Target, coenzyme PQQ synthesis protein from Actinomycetes: MKIHSDRIAWQEIDGELVLLDLVSSSYLTTNQTGAFLAKLLQEEHTRDELASALVAEYEIDEAQAGADTDSFLSALSELDLLES

Starting antibody Fv, with each chain numbered sequentially: VH: EVQLVESGGGLVQPGGSLRLSCAASGFTFSKYSMNWVRQAPGKGLEWVGEIEVIDGGITTHYAESVKGRFTISRDDSKNSLYLQMNSLKTEDTAVYYCARAGYRYVGDIYLFDRNAPWGQGTTVTVSS VL: DIVMTQTPLSLSVTPGQPASISCKSSQSLRSSRGRIFLNWVLQKPGQSPQRLIYEISNRFSGVPDRFSGSGSGTDFTLKISRVEAEDVGVYYCMQDLSYLTFGQGTKLEIK

This is the structural model for those sequences.
């Protein structure tokens, strides 16, 4: 899975990752773990790869990393920002 | 582009009823909370109520001045917001606007729409 | 309910001069997620309200740079660096943390 690269402009503002949806002209911001996952999703990754990357980066347990990953992917899917 | 068009205003006697509509387009209507705001002649803006989209459904909230008399509803299949006004009083005379929330949360994602206009308004006159 | 109080209620400005409008909230406008829900709205004569500023200082699309917002806690300010004829109207501060409430409005006129 990967974020729609042809719809999104990326910018960092005040230490937060900001995404501009070029279709809707909406700004999107997210928390630290969401920003980390969004950067990875510029390239194709599986859900398990994303969760493992969170464990490695933030030294959190696998259950928390899995939950954070699933929540973030669900939010992107609701916004139609994931490539199927 | 986002558009909101109010309709259904008119002249009504005290104690009467009126139903306002707000037609929405240019966004996914079902995902957004909506508000009614009014402005009495020569006066400032006053919030009337909200129909809020929450996890697991919708909920409504009203200004104390209209609670028990006004009911907000929506029909997502028609992209329409409604305000049912009962037991109308002369102080309900105003231009009524619908307004969409300018932001929402999806999980930990904050979404903000830089182009969230208000409607043009519809006039309600309550007089004997 | 959160009460919003504006000063002044009326302002007459020579074209090209600055204008400043104060807004005070009865309580903090910071949400549990840390964002501050203070907005400014303009109603030009004969028009519906239009949004100017969100989250204290951020301009909506099409709003000129001469408009700027600032503030912290419960004290907020809208500034117009050089007033133009098209800026006439009534300015409202508005909170959207808990429903919507508006200041009384500040009528800006050109003298």
């Amino acid at each position: 899975m990967k974020i729609h690269s042809d719809r999104i402009a990326w910018q960092e503002i005040d230490g937060e990752l900001v995404l501009l949806d070029l279709v809707s002209s909406s700004y999107l911001t997210t928390n630290q773990t969401g920003a980390f996952l969004a950067k990875l999703l510029q390239e194709e990754h599986t859900r398990d790869e994303l969760a493992s990357a969170l464990v490695a980066e933030y030294e959190i347990d696998e259950a928390q990393a899995g939950a954070d990953t699933d929540s973030f992917l669900s939010a992107l899917s609701e916004l139609d920002l994931l490539e199927s | 582009e986002v558009q909101l068009v109010e309709s259904g205003g008119g002249l009504v006697q005290p104690g009467g009823s009126l139903r306002l509509s707000c037609a929405a387009s240019g966004f996914t209507f079902s995902k957004y909370s909506m508000n009614w705001v009014r402005q009495a002649p020569g006066k400032g803006l006053e919030w009337v109520g909200e129909i809020e989209v929450i996890d697991g459904g919708i909920t409504t909230h009203y200004a104390e001045s209209v609670k028990g008399r006004f009911t907000i509803s929506r029909d997502d299949s028609k992209n329409s917001l409604y305000l049912q006004m009962n037991s109308l009083k002369t102080e309900d005379t105003a231009v009524y606007y619908c307004a969409r929330a300018g932001y929402r949360y999806v999980g930990d994602i904050y979404l903000f729409d830089r182009n969230a206009p208000w409607g043009q308004g519809t006039t309600v006159t309550v007089s004997s | 309910d959160i009460v919003m109080t504006q000063t002044p209620l009326s302002l007459s400005v020579t074209p090209g001069q600055p204008a400043s409008i104060s807004c005070k909230s009865s309580q903090s406008l910071r949400s549990s997620r840390g964002r501050i829900f203070l907005n400014w709205v303009l109603q030009k004569p004969g028009q519906s309200p239009q949004r100017l500023i969100y989250e204290i200082s951020n301009r909506f699309s099409g709003v000129p740079d001469r408009f700027s917002g600032s503030g912290s806690g419960t004290d907020f300010t809208l500034k117009i660096s050089r007033v133009e004829a098209e800026d006439v109207g009534v300015y409202y501060c508005m909170q959207d943390l808990s429903y919507l409430t508006f200041g009384q409005g500040t009528k800006l006129e050109i003298k």

All structures and binding outcomes here were predicted by computation, and none was measured.

## Step 1: heavy Tyr110Met

Heavy Tyr110, in CDR-H3, formed a backbone-to-backbone hydrogen bond with Thr29, on a strand of the target. Tyr110Met was predicted to make the antibody bind far worse.

The variant had no reliable placement on the target. Methionine offers the same backbone groups, so the aromatic ring may have mattered, perhaps by supporting the loop's shape. The starting design remained the parent sequence.

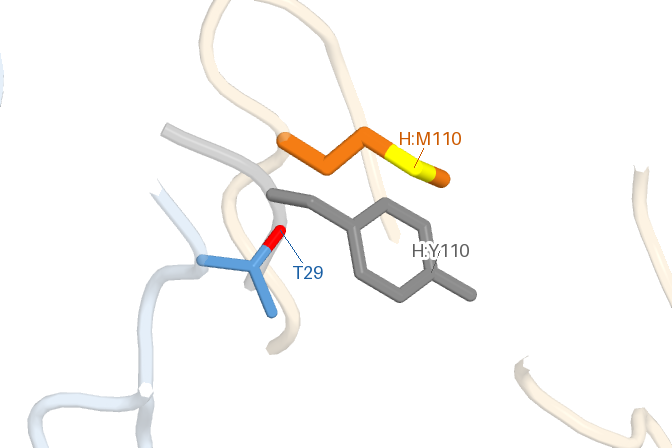
Heavy Tyr110Met beside target Thr29, with the old side chain in gray, the new one in orange and the target in blue. Each close-up shows one of several predicted models, with close polar atoms joined by dashes; some don't hold up in repeat predictions, and the text doesn't count them.

## Step 2: heavy Ile109Tyr + Phe112Arg

Heavy Ile109 sat against target Leu28 and the helix residues Phe72, Ala75, Leu76 and Leu79, while heavy Phe112 paired backbones with target Tyr27. With Ile109Tyr + Phe112Arg applied, binding was expected to weaken.

Tyr109 reached target Thr30 and kept Leu28, Phe72 and Ala75, but lost Leu76 and Leu79. Arg112 retained the backbone bond. Heavy Asp108 lost its hold on target Thr30 and Asn31, while heavy Asp113 gained a hydrogen bond to target Ser26. The larger, more polar tyrosine probably fitted the hydrophobic patch poorly, though the arginine could have contributed. Neither swap was kept.

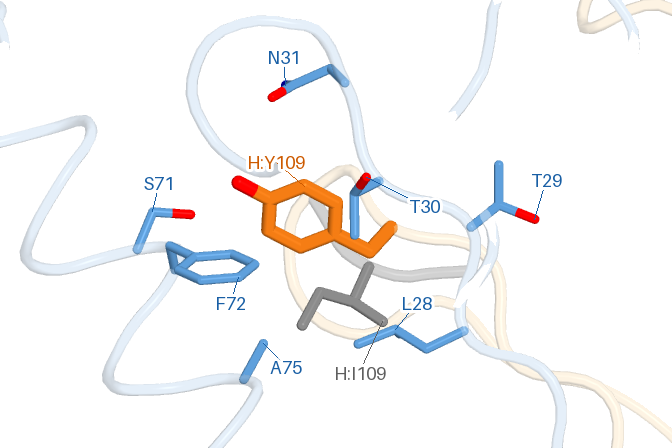
Heavy Ile109Tyr among target residues including Leu28, Thr30, Phe72 and Ala75.

## Step 3: heavy Tyr110Phe + Phe112Gln

Heavy Tyr110 and Phe112 were hydrogen-bonded, backbone to backbone, with target Thr29 and Tyr27 respectively. Tyr110Phe + Phe112Gln gave a better predicted binder.

Both bonds survived. Heavy Asp113 gained a hydrogen bond to target Ser26, and heavy Asp108 lost its backbone bond to target Thr30. Position 110 apparently could do without its hydroxyl, and position 112 without its ring, but neither swap could be credited alone. The variant became the parent sequence.

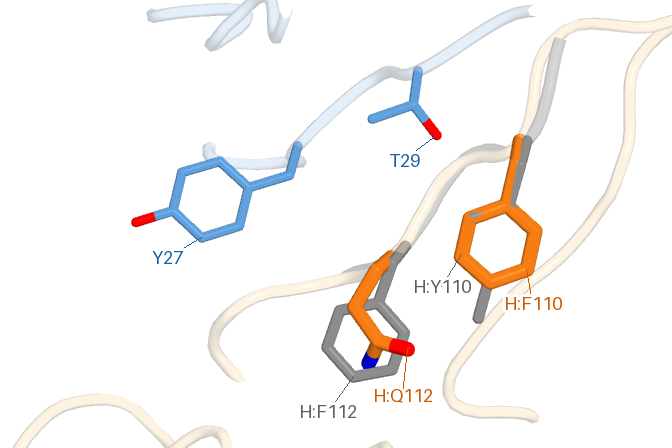
Heavy Tyr110Phe + Phe112Gln alongside target Tyr27 and Thr29.

## Step 4: heavy Arg114Leu + light Ser98Arg

Heavy Arg114 paired backbones with target Ser25 and rested against Ser25 and Tyr27. Light Ser98, in CDR-L3, had no lasting contact with the target. Predicted binding after heavy Arg114Leu + light Ser98Arg was about on par with that of the parent sequence.

Leu114 reproduced the arginine's contacts, and light Arg98 found no stable partner. Heavy Gln112 now leaned on target Tyr27, and heavy Asn115 hydrogen-bonded to target Ser25. The charge at 114 seemed dispensable, plausibly because the hydrocarbon part of arginine had done the packing. The swaps were not carried forward.

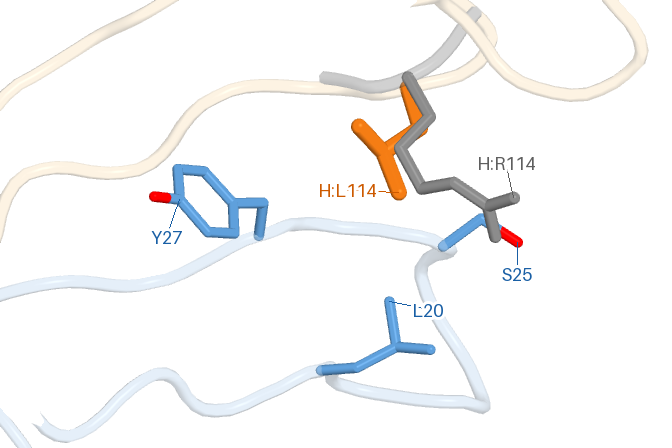
Heavy Arg114Leu near target Leu20, Ser25 and Tyr27.

## Step 5: heavy Leu111Gln + Arg114Leu

Heavy Leu111 touched target Leu28 and Leu79, and heavy Arg114 still lay against target Ser25 and Tyr27. In the prediction, Leu111Gln + Arg114Leu made the antibody bind better.

Gln111 gave up target Leu79, kept Leu28, and both touched and hydrogen-bonded to Ser26. Leu114 added Ser26 to the arginine's contacts, and heavy Asp108 regained its backbone bond to target Thr30. Since Arg114Leu had been part of a neutral pair in step 4, glutamine looked the likelier contributor, its amide suiting the polar serine. This step did not separate the two, and both entered the parent sequence.

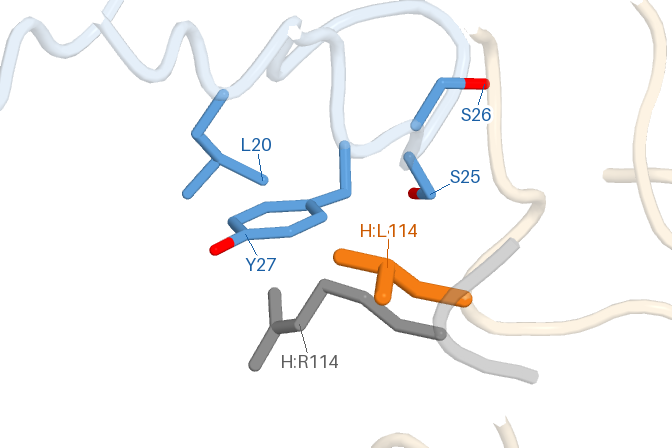
Heavy Arg114Leu with target Leu20, Ser25, Ser26 and Tyr27.

## Step 6: heavy Phe110Val + Leu114Ser

Heavy Phe110 held the backbone bond with target Thr29. Heavy Leu114 held the one with target Ser25 and covered Ser25, Ser26 and Tyr27. When Phe110Val + Leu114Ser was applied, modelled binding weakened sharply.

Both backbone bonds remained. Ser114 still touched target Ser26 and Tyr27, and traded its packing against Ser25 for another hydrogen bond to that residue's backbone. Such modest changes hardly explained the drop. Losing the ring at 110 was a plausible cause, as in step 1, although the smaller side chain at 114 may also have cost something. Both swaps were dropped.

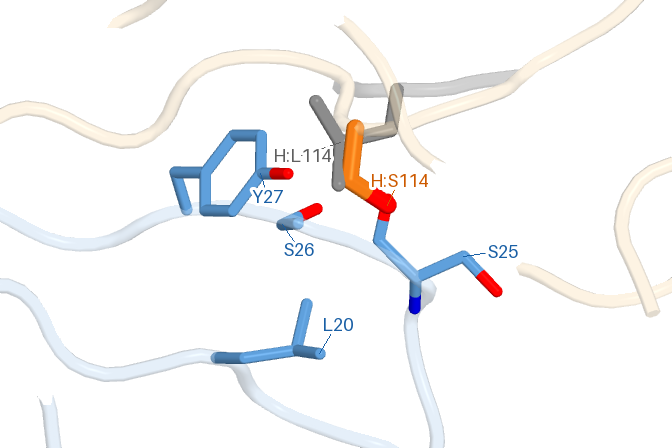
Heavy Leu114Ser next to target Leu20, Ser25, Ser26 and Tyr27.

## Step 7: heavy Ala101Asp

Heavy Ala101, at the base of CDR-H3, made no consistent contact with the target. Ala101Asp brought essentially no change in predicted binding.

The aspartate did not engage the target either, so its charge was probably too remote to matter. The parent sequence kept alanine.

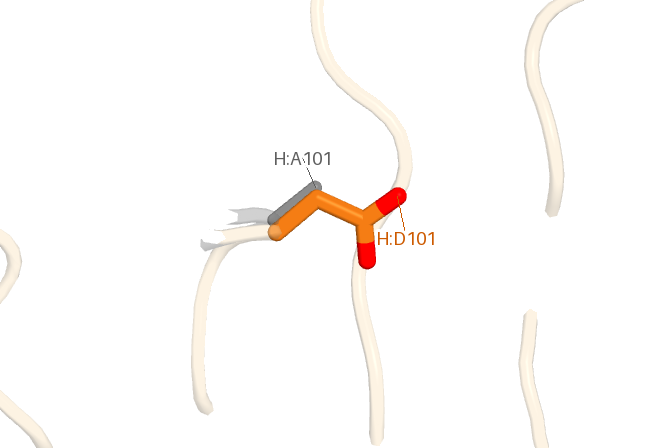
Heavy Ala101Asp, with no target residue close enough to draw.

## Step 8: heavy Lys31Ser + Ile109Ala

Heavy Lys31, in CDR-H1, lay against target Glu78 and hydrogen-bonded to its backbone. Heavy Ile109 occupied the target patch of Leu28, Phe72, Ala75, Leu76 and Leu79. Computed binding after Lys31Ser + Ile109Ala was far worse than that of the parent sequence.

Ser31 had no stable contact, and Ala109 reached only target Leu28. Heavy Gln111 shifted from target Leu28 to Leu79, and heavy Asp108 lost its backbone bond to target Thr30. A methyl group was probably too small to span strand and helix, though the missing lysine may have shared the blame. The parent sequence stood.

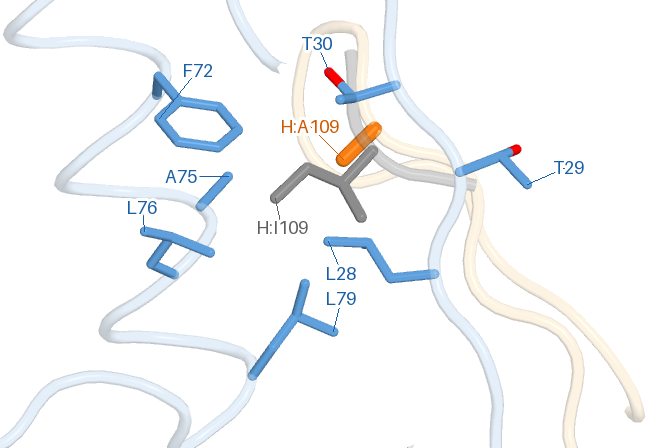
Heavy Ile109Ala facing target residues including Leu28, Phe72, Ala75, Leu76 and Leu79.

## Step 9: heavy Gly57Ser

Heavy Gly57 sat in CDR-H2, with no regular partner on the target. Gly57Ser was predicted to leave the antibody binding much as before.

Ser57 also stayed clear of the interface, and the loop appeared to tolerate a small side chain there. The swap was not kept.

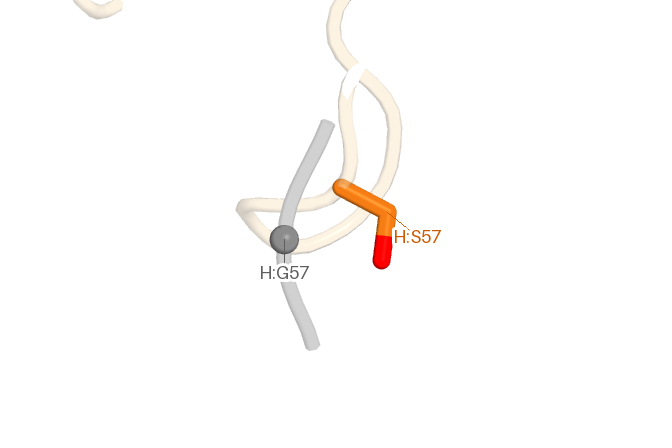
Heavy Gly57Ser, with no target residue near enough to show.

## Step 10: heavy Gln111Tyr + Asp113Ile

Heavy Gln111 hydrogen-bonded to target Ser26 and lay against Ser26 and Leu28. Heavy Asp113 only grazed target Ser24, Ser25 and Ser26. With Gln111Tyr + Asp113Ile applied, the hold on the target was expected to weaken greatly.

No dependable bound arrangement emerged, so new contacts could not be assigned. A bulky ring and a branched hydrocarbon may have been ill suited to this serine-rich stretch, but their effects could not be told apart here. Both swaps were discarded.

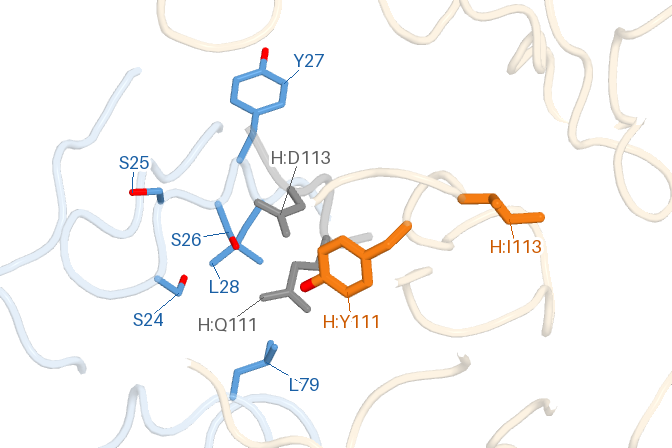
Heavy Gln111Tyr + Asp113Ile laid onto the parent's pose, near target Ser24 through Leu28 and Leu79.

## Step 11: heavy Gly102Ala

Heavy Gly102, early in CDR-H3, had no persistent contact with the target. Gly102Ala yielded a better binder in the prediction.

Ala102 made no lasting contact either, so the contacts did not explain the gain. Alanine permits fewer backbone conformations than glycine and may have steadied the loop in its bound shape. The swap joined the parent sequence.

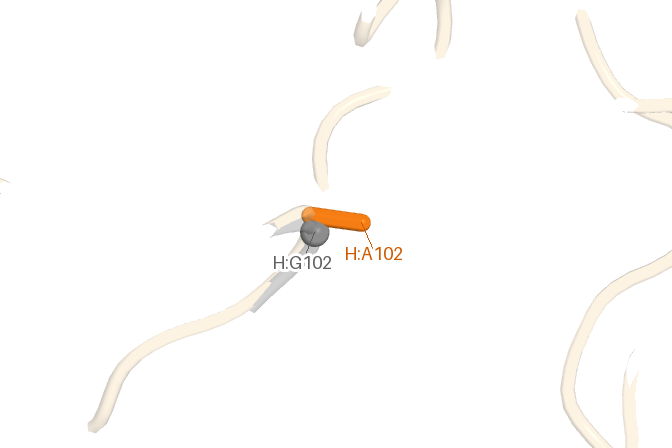
Heavy Gly102Ala, with no target residue within drawing range.

## Step 12: heavy Asn115His

Heavy Asn115, in CDR-H3, only brushed target Ser25. Modelled binding after Asn115His was roughly level with that of the parent sequence.

Histidine made the same glancing contact, suggesting that this position lay at the rim of the interface and contributed little. Asparagine was retained.

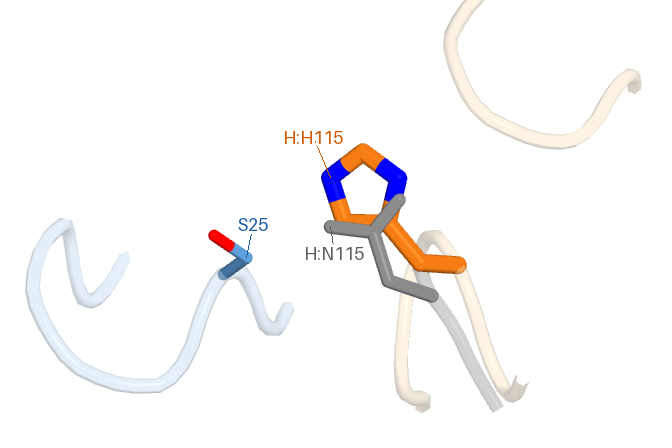
Heavy Asn115His beside target Ser25.

## Step 13: heavy Gln111Leu

Heavy Gln111, hydrogen-bonded to target Ser26 and resting on Ser26 and Leu28, was returned to its original leucine. Gln111Leu was predicted to make the antibody bind far worse.

Leu111 touched target Ser26, Leu28 and Leu79, but the hydrogen bond was gone. The added hydrophobic contact apparently could not replace the amide. This single swap showed that glutamine mattered in the current background and supported its role in the gain at step 5. It stayed in the parent sequence.

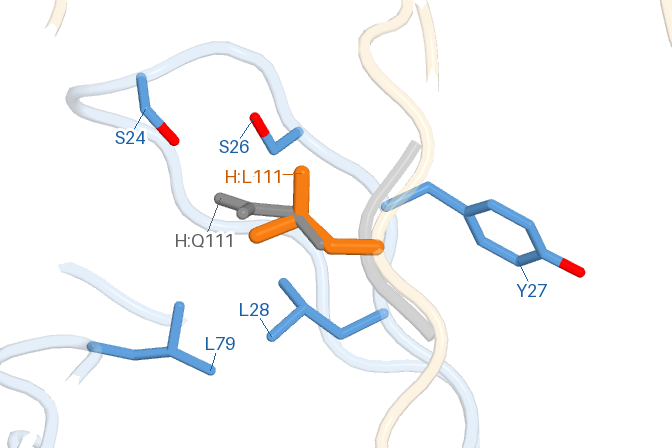
Heavy Gln111Leu among target Ser24, Ser26, Tyr27, Leu28 and Leu79.

## Step 14: heavy Gln111Tyr

Heavy Gln111, with the same contacts to target Ser26 and Leu28, became tyrosine, this time with heavy Asp113 left in place. When Gln111Tyr was applied alone, computed binding weakened steeply.

Tyr111 hydrogen-bonded to target Ser26 and lay against Ser26, Leu28 and Leu79, and heavy Asp113 gained a bond to Ser26 too. The contacts alone thus did not explain the loss, and a bond to Ser26 was not sufficient. Leucine and tyrosine both reached Leu79 and both fared poorly, suggesting that the site suited a side chain that was slender and flexible as well as polar. The swap was dropped.

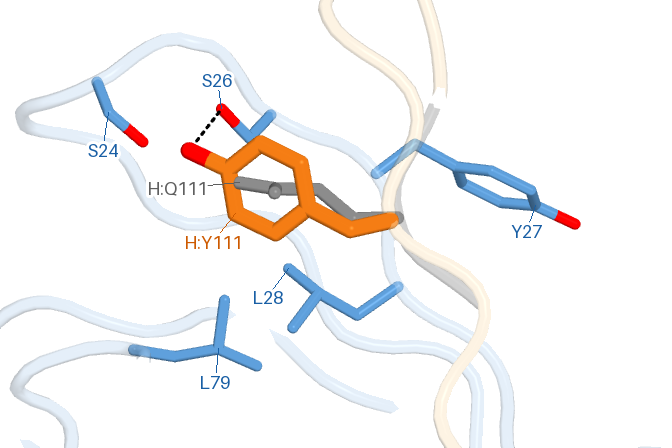
Heavy Gln111Tyr with target Ser24, Ser26, Tyr27, Leu28 and Leu79.

## Step 15: heavy Phe110Pro + Asp113Gly

Heavy Phe110 paired backbones with target Thr29, and heavy Asp113 skimmed target Ser25 and Ser26. Phe110Pro + Asp113Gly gave a far worse predicted binder.

The variant could not be placed on the target with any certainty. Proline lacks both an aromatic ring and a backbone NH, so it probably disrupted the strand pairing, while glycine may have loosened the loop. Their shares were not resolved, and neither was kept.

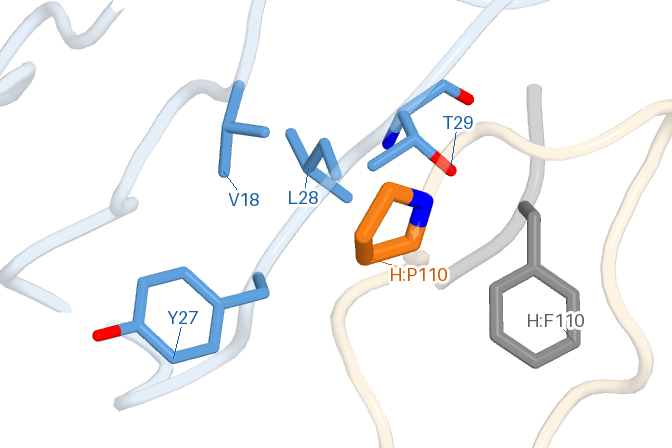
Heavy Phe110Pro laid onto the parent's pose, near target Val18, Tyr27, Leu28 and Thr29.

## The final design

The best design was the parent sequence from step 11, carrying heavy Gly102Ala + Tyr110Phe + Leu111Gln + Phe112Gln + Arg114Leu. It was predicted to bind far better than the starting design, and its interface was modelled with confidence.

Final sequence: VH: EVQLVESGGGLVQPGGSLRLSCAASGFTFSKYSMNWVRQAPGKGLEWVGEIEVIDGGITTHYAESVKGRFTISRDDSKNSLYLQMNSLKTEDTAVYYCARAAYRYVGDIFQQDLNAPWGQGTTVTVSS VL: DIVMTQTPLSLSVTPGQPASISCKSSQSLRSSRGRIFLNWVLQKPGQSPQRLIYEISNRFSGVPDRFSGSGSGTDFTLKISRVEAEDVGVYYCMQDLSYLTFGQGTKLEIK

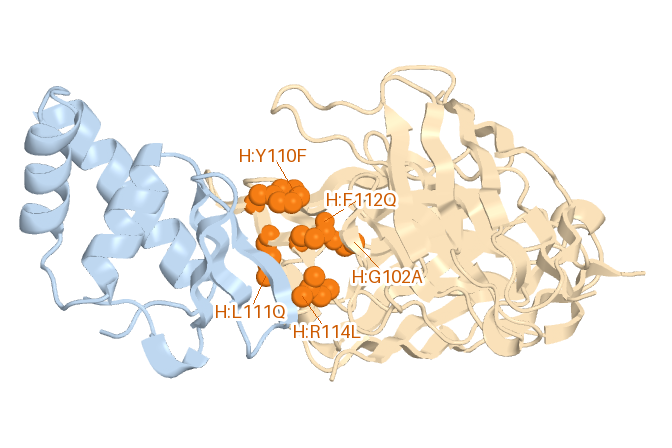
The whole final complex, with the target in pale blue, the binder in pale orange and the side chains that differ from the start as orange spheres.

## What the predictions favored

The predictions favored a CDR-H3 that ran along the target's strand, with heavy 110, 112 and 114 pairing backbones with target Thr29, Tyr27 and Ser25. Beside this, heavy Ile109 bridged target Leu28 and the hydrophobic face of the helix, and heavy Val106 covered target Ala75, Glu78 and Leu79. Polar contacts at positions never varied completed the final interface: heavy Arg104 formed a salt bridge with target Glu78, heavy Asp108 hydrogen-bonded to target Asn31, and light Arg35 to target Thr29.

On the heavy chain, the favored side chains were a medium-sized aliphatic one at 109, an aromatic ring at 110 and a slim, polar glutamine at 111. Glutamine at 112 and leucine at 114 fitted well, although neither was tested alone. Alanine was preferred to glycine at 102, possibly for loop stability, while swaps at heavy 57, 101 and 115 made little difference.

The clearest things to avoid were methionine at heavy 110 and leucine or tyrosine at heavy 111. Paired swaps also argued against valine or proline at 110 and alanine or tyrosine at 109. Extra contacts were no guarantee of stronger predicted binding, which seemed to depend on each side chain fitting its place while the backbone pairing stayed intact.